The surface covered by the antibody Fv ran across two helical stretches and onto the arginine-rich C-terminal tail of its target, a glutaredoxin family protein from Actinomycetota. All structures, and all verdicts on whether a swap helped or harmed binding, were computed rather than measured.

The target sequence, possibly one domain of the protein, was: MASRVVFYTKPGCHLCDDARGLLDAWAVPYEVVESDPRYELRVPVVELDGAVIAEAPIDERALARELGVRRRNSV

The starting design was: VH: EVQLVQSGAEVKKPGESLKISCKGSGYTFTQNFIGWVRQMPGKGLEWMGVILPPSDFTRYSPSFQGQVTISADKSISTAYLQWSSLKASDTAMYYCARVRLDSTPDDIDYYMDVWGKGTTVTVSS VL: QSVLTQPPSASGTPGQRVTISCSGSSSNIGDDDVYWYQQLPGTAPKLFIYRNNERPSGVPDRFSGSKSGTSASLAISGLRSEDEADYYCAADKGLLLIWVFGTGTKVTVL

In silico complex, binder last:
């Protein structure tokens, strides 16, 4: 069962473009929503299954962990 | 037989521009990443940045952001490293490397598995 | 600005075991895999260890890697004269495509 990732962005957002490129590099499937009024001043925003897991300023290392792209060495 | 063929040695003066190349063969260029590594004379390896040819997305080490341009021409399977104005401190060996995406059920990894032979760049007055 | 710290040199006689440390922090080695590269004099680096302890095809099994906490180690058992080279550890900072190399270790065979 695949998790649902939603990426919120807006036109001219360079930080959004960089975060989106990283999601692409990680091969994470995601849906794009542009100019959502809830997040206009907070983009980039990433939701996982309806919960916000990252927003500006994005901690990219933490985002990788939340999305499960980061190797886990724990039991 | 994966190969990365780099352009020949360069001797330049400060202030000149330069674009060096890295041509991939023996694999699908657009399904792999190309990274660039600097090695100054007698020094260790330094990561400069990477390009993702499918999207042209680039990511630079903070030390090199704004100092160089990484680009690619997918039609000829070639990545480039470019300076608009060389400095004497740019004197170094420059390697390109294929950064392979390796996915397992439990993880995703990126690592440099194939390296070019390097391009020597000498910048002196 | 992160760096992975390695001893500048290590040495041994043929047949001995040489171990090279790679020390980092929680922000690079702690959650990330460690890779090792051999660089023979005048040549490009070559991947010797990936994913902390795996060897590519063609790398002798006398090379082994390990990782514990924020440290990693490369061991060369049965040291041979052809092992004389520089060795670098490396990690990708949290899969950010910003690699960090170790400071490098020159291995000398006495």
């Amino acid at each position: 069962m695949a998790s649902r990732v939603v990426f919120y962005t807006k036109p001219g957002c360079h930080l959004c473009d960089d975060a989106r490129g990283l999601l692409d590099a990680w091969a994470v499937p995601y849906e794009v929503v542009e100019s959502d009024p809830r997040y206009e001043l907070r983009v980039p925003v990433v939701e996982l299954d309806g919960a916000v897991i990252a927003e500006a300023p994005i901690d990219e290392r933490a985002l990788a962990r939340e999305l499960g792209v980061r190797r886990r060495n724990s039991v | 037989e994966v190969q990365l063929v780099q352009s020949g040695a360069e001797v330049k003066k400060p202030g000149e521009s330069l674009k060096i190349s890295c041509k991939g063969s023996g694999y699908t260029f657009t399904q792999n990443f190309i990274g660039w590594v600097r090695q100054m004379p007698g020094k260790g390896l330094e990561w400069m940045g990477v390009i993702l040819p499918p999207s042209d997305f680039t990511r630079y080490s903070p030390s090199f952001q704004g100092q160089v341009t990484i680009s690619a021409d997918k039609s000829i399977s070639t990545a480039y490293l470019q300076w608009s104005s060389l400095k004497a401190s740019d004197t170094a060996m420059y390697y390109c490397a294929r950064v392979r995406l390796d996915s397992t059920p439990d993880d995703i990894d990126y690592y440099m598995d194939v390296w070019g032979k390097g391009t020597t760049v000498t910048v002196s007055s | 600005q992160s760096v992975l710290t390695q001893p500048p040199s290590a040495s041994g006689t043929p047949g001995q075991r040489v171990t090279i440390s790679c020390s980092g922090s929680s922000s690079n080695i702690g959650d990330d895999d460690v890779y090792w590269y051999q660089q023979l004099p005048g040549t490009a680096p070559k991947l010797f260890i990936y994913r902390n302890n795996e060897r590519p095809s063609g790398v002798p099994d006398r090379f082994s890697g390990s990782k514990s906490g924020t440290s990693a180690s490369l061991a060369i058992s049965g040291l041979r004269s052809e092992d004389e080279a520089d060795y670098y550890c490396a990690a990708d900072k949290g899969l950010l495509l910003i690699w960090v190399f170790g400071t490098g270790t020159k291995v000398t065979v006495l």

Numbering is sequential along each chain and follows no antibody scheme. Binder residues are marked VH or VL, and unmarked residues belong to the target. Each trial was compared with the best design so far, the parent sequence.

At the start, VH F57 lay against D18, G21 and L22, while VH I108 and VL L95 both packed against W26 and V69. Salt bridges joined VH R59 to D18 and E60, and VL D32 to R61.

Trial 1 combined VH I108Y with VL N28R and ranked worse. The CDR-H3 isoleucine had occupied a hydrophobic site that may have been too tight for tyrosine, whereas VL N28 had no consistent contact. The variant could not be placed reliably, so the cause remained uncertain.

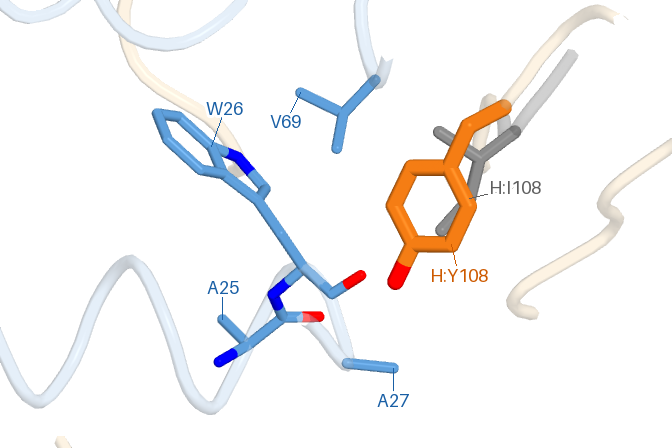
VH I108Y is overlaid on the earlier pose near W26 and V69, with the old side chain gray, the new one orange and target residues blue. Dashes in these pictures mark polar contacts in a single prediction; the text counts only contacts that most of the models share.

Trial 2, VL N28Y with VL L96D, also ranked worse. VL L96 in CDR-L3 had rested against E60, where an aspartate might be repelled. Again, no dependable pose was available to check this.

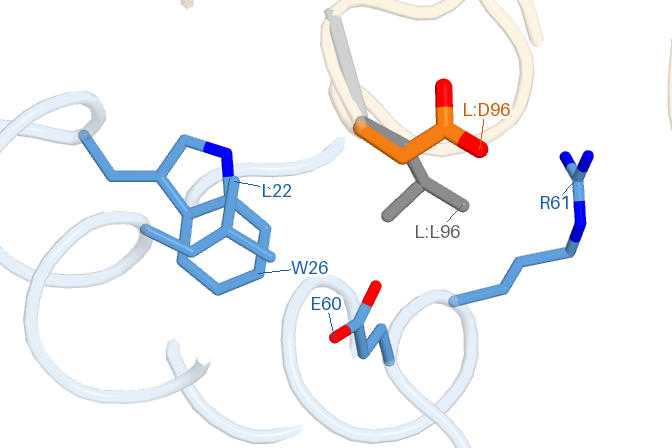
VL L96D is overlaid on the earlier pose beside L22, W26, E60 and R61.

In trial 3, VH L101R and VL L95Y together ranked better. In CDR-H3, arginine reached the backbone of W26 with a hydrogen bond where leucine had made no steady contact. The tyrosine kept its position's backbone bond to W26 and packed against A64 and R70. These contacts apparently outweighed the loss of two CDR-L1 links to R61 and the bond from VH Y110 to W26. Both swaps entered the parent sequence, though neither could be credited alone.

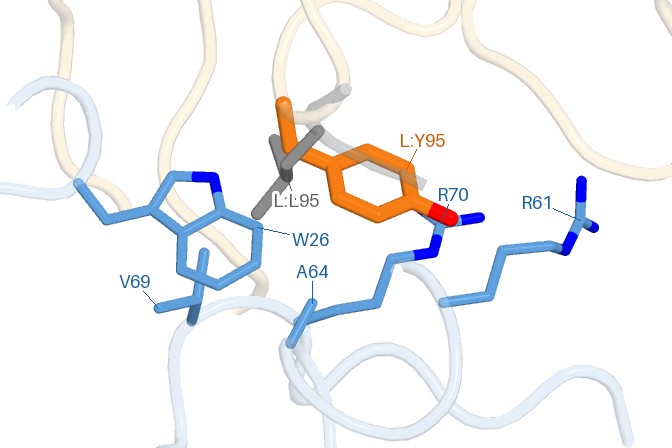
VL L95Y is shown among W26, A64, V69 and R70.

Trial 4 introduced VH D106W, which ranked worse. In the parent sequence, this CDR-H3 aspartate paired its backbone with those of R71 and R72. Tryptophan instead lay against V28, P29 and R71, and although its neighbours formed new backbone bonds, VH D107 lost its salt bridge to R70. The large ring probably drew the loop out of register with the tail.

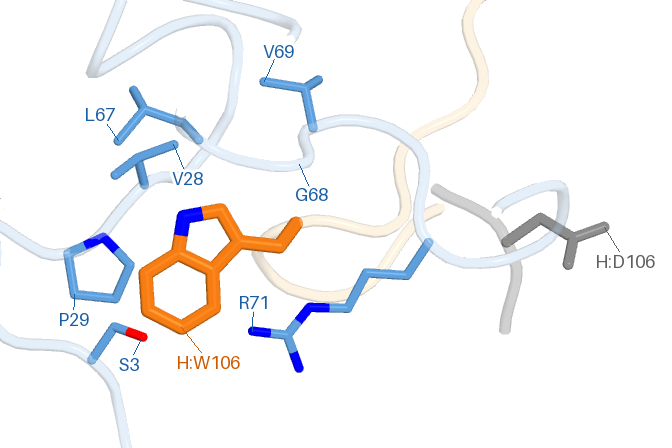
VH D106W is shown near V28, P29 and R71, with the old binder overlaid on the new pose.

VL D32N, the only swap in trial 5, ranked better and was kept. By then this CDR-L1 aspartate only grazed R72, whereas asparagine hydrogen-bonded to R70. VL D31 exchanged a salt bridge with R61 for a backbone bond to R72, and VH Y110 regained its bond to W26. Even beside a basic tail, a well-placed neutral amide seemed more useful than an unpaired negative charge.

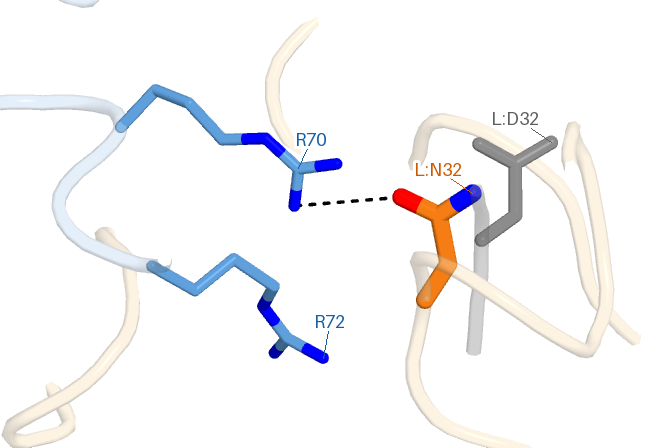
VL D32N is shown with R70 and R72.

Trial 6 paired VH D106L with VH I108V and ranked far worse. Leucine only brushed the tail, giving up the backbone bonds to R71 and R72. The shorter valine made a backbone bond to R70 but lost isoleucine's packing and backbone pairing with V69. Two anchors of CDR-H3 were thus disturbed at once, and their costs could not be separated.

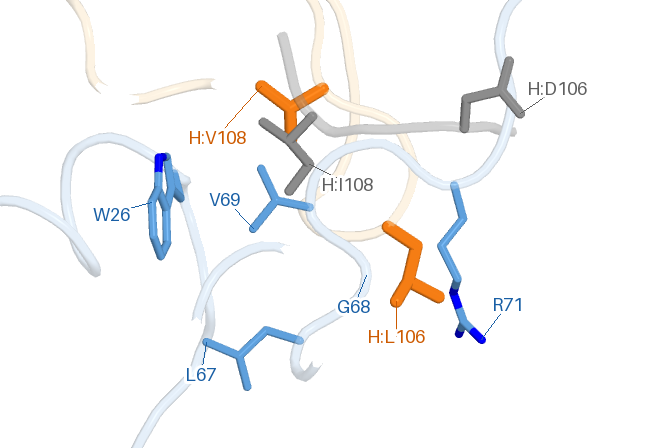
VH D106L and VH I108V are shown near W26, V69 and R71, with the old binder overlaid on the new pose.

With VL D33E and VL Y95F, trial 7 ranked far worse. Glutamate preserved the charge in CDR-L1 but lost the salt bridge to R72, suggesting that side-chain length mattered. Phenylalanine retained most of tyrosine's contacts, although a cost from removing the hydroxyl could not be excluded.

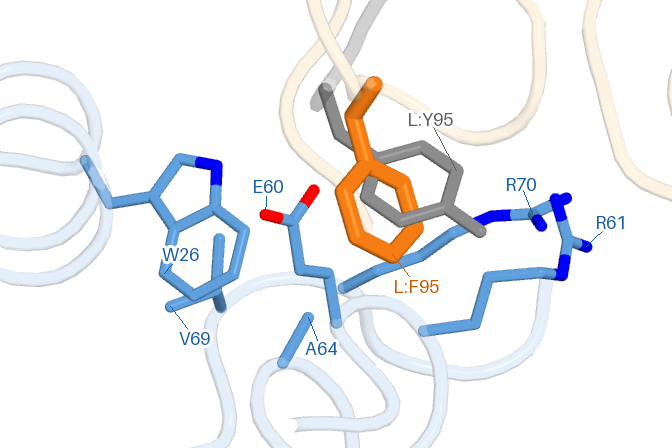
VL Y95F is shown beside W26, A64, V69 and R70.

Trial 8, VH D106H, ranked worse. Histidine maintained the backbone pairing with R71 but not with R72, and both VH R101 and VH Y110 lost their bonds to W26. Although the aspartate bonded through its main chain, its small acidic side chain may have supported the loop shape those bonds required.

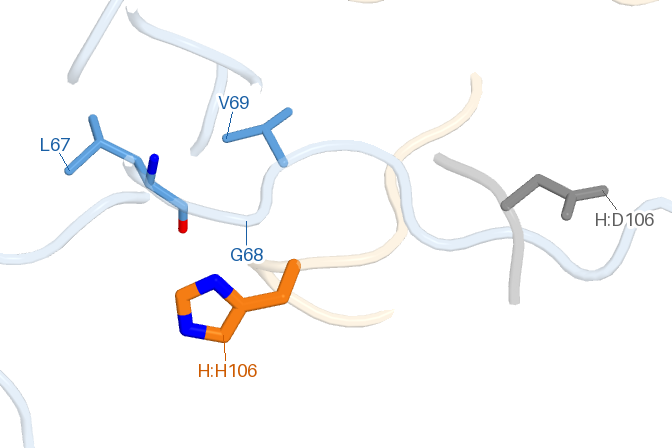
VH D106H is shown near L67, G68 and V69, with the old binder overlaid on the new pose.

Trial 9 made two CDR-H2 swaps, VH L52S and VH F57Y, and the result ranked far worse. The leucine had lightly touched A25, and the phenylalanine had covered D18 and G21. Added polarity may have suited this helix face poorly, but the variant had no trustworthy pose to show it.

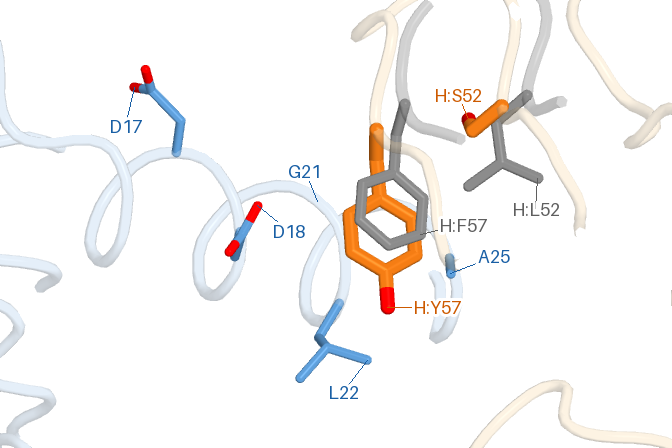
VH F57Y and VH L52S are shown with D18, G21, L22 and A25.

VH P54L and VH Y110F, in trial 10, ranked better and were carried forward. Without the hydroxyl, VH F110 gave up hydrogen bonds to the backbones of A25 and W26 but packed against both residues, and VH I108 gained contact with W26. Nonpolar packing therefore appeared sufficient here. Neither proline nor leucine at VH position 54 in CDR-H2 held a steady contact, though an indirect contribution remained possible.

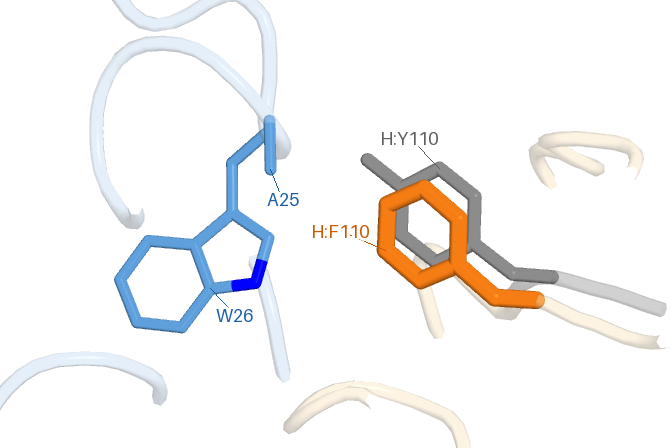
VH Y110F is shown beside A25 and W26.

Trial 11 brought together VH F33L, VL K93E and VL I98K, and ranked better. In CDR-L3, VL K93 had sat close to the like charge of R61, and glutamate turned that encounter into a salt bridge. This was a plausible source of the gain, since VL K98 placed a new positive charge near R61 and VH L33 in CDR-H1 lost the packing against A25. However, VH R101 also gained packing against W26 and A27, and no swap was tested alone. All three joined the parent sequence.

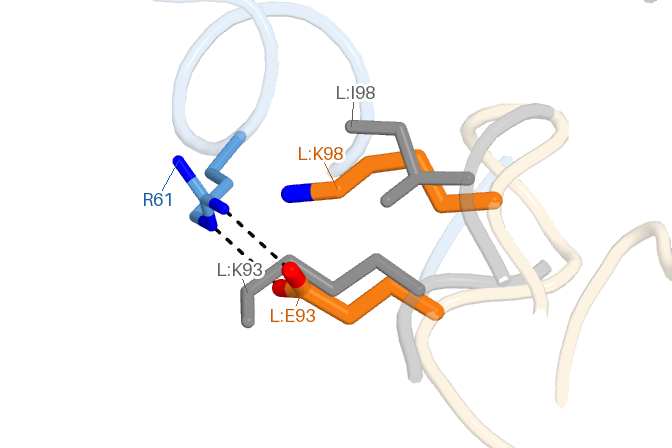
VL K93E and VL I98K are shown with R61.

In trial 12, the combination of VH F110N, VL L96S and VL K98V ranked far worse. Asparagine replaced aromatic packing against A25 and W26 with a hydrogen bond to the A25 backbone. Serine scarcely reached E60, where leucine had lain against both E60 and R61, and the pose shifted. Any relief from removing the lysine near R61 was apparently outweighed by the lost packing.

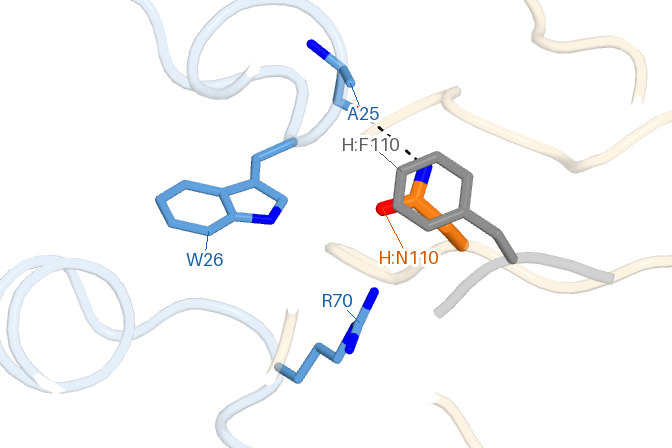
VH F110N is shown near A25, W26 and R70.

Trial 13 comprised VH F57L, VH D106E and VL L97I, and it too ranked far worse. Leucine covered only G21, where the ring had also spanned D18 and L22. Glutamate lost the backbone pairing with R71 and R72, suggesting that charge alone was insufficient there. VL I97 remained marginal to the interface. Each swap was chemically conservative, yet together they eroded contact with both helix and tail.

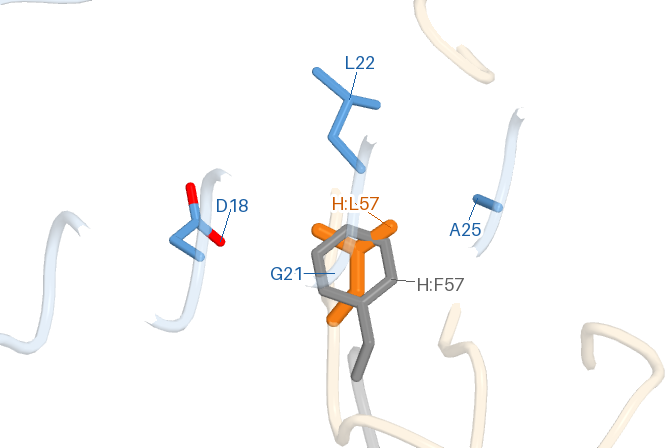
VH F57L is shown with D18, G21, L22 and A25.

The swaps of trial 14, VH F57Y, VH D107S and VL D31S, ranked far worse. Tyrosine lost contact with L22. Serine in CDR-H3 could not sustain the salt bridges to R70 and R72, while serine in CDR-L1 lost the backbone bond to R70 and the hold on S74 and V75. A looser grip on the tail probably contributed, although each swap's share was unknown.

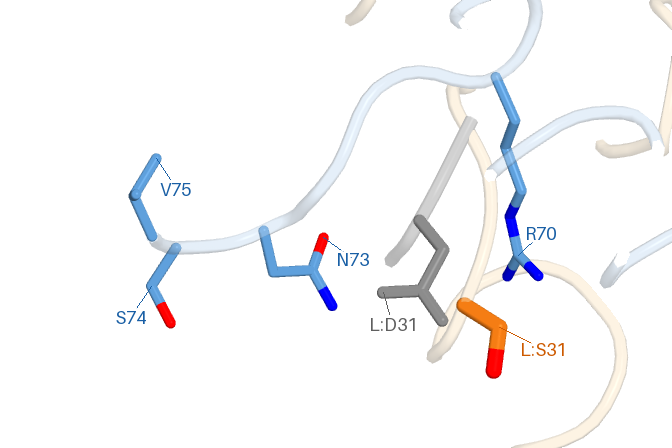
VL D31S is shown beside R70, N73, S74 and V75.

Trial 15 tested VH R59H alone, and it ranked far worse. The CDR-H2 arginine had formed a salt bridge with E60, whereas the shorter, mostly neutral histidine merely skimmed L22. CDR-H3 also lost backbone bonds to R71 and R72, suggesting that the bridge helped to position the wider interface.

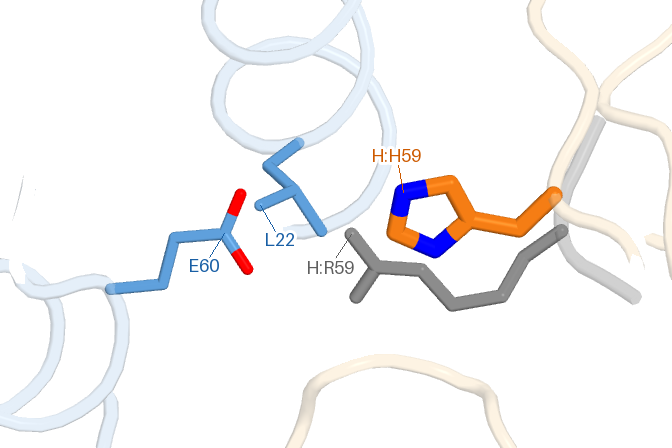
VH R59H is shown with L22 and E60.

The best design overall came from trial 11. It ranked far better than the start and had a confidently predicted interface. It carried F33L, P54L, L101R and Y110F in VH, and D32N, K93E, L95Y and I98K in VL.

Its sequence was: VH: EVQLVQSGAEVKKPGESLKISCKGSGYTFTQNLIGWVRQMPGKGLEWMGVILPLSDFTRYSPSFQGQVTISADKSISTAYLQWSSLKASDTAMYYCARVRRDSTPDDIDFYMDVWGKGTTVTVSS VL: QSVLTQPPSASGTPGQRVTISCSGSSSNIGDNDVYWYQQLPGTAPKLFIYRNNERPSGVPDRFSGSKSGTSASLAISGLRSEDEADYYCAADEGYLLKWVFGTGTKVTVL

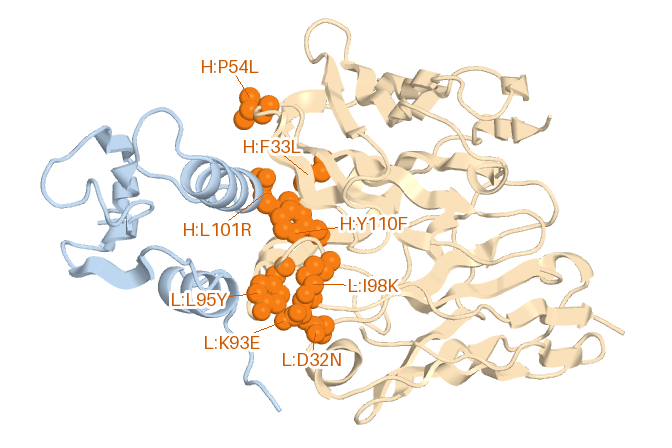
The whole final complex is shown with the target pale blue, the binder pale orange and the side chains that differ from the start as orange spheres.

Taken together, the predictions favored a binder that matched three kinds of surface. From D18 to A27, they favored broad packing by phenylalanines at VH 57 and VH 110, isoleucine at VH 108 and the long arginine at VH 101. Around E60 and R61, they favored the complementary charges of VH R59 and VL E93, with VL Y95 and VL L96 packed alongside. Along the basic tail, they favored backbone pairing by CDR-H3, aspartates at VH 106, VH 107, VL 31 and VL 33, and asparagine at VL 32. The evidence was most direct for VH R59, VH D106 and VL N32, whose positions were tested singly. Elsewhere it came from combined swaps, which argued against shrinking the nonpolar side chains at VH 57, VH 108, VH 110 and VL 96 or making them polar, and against treating glutamate or serine as a substitute for an aspartate engaged with the tail.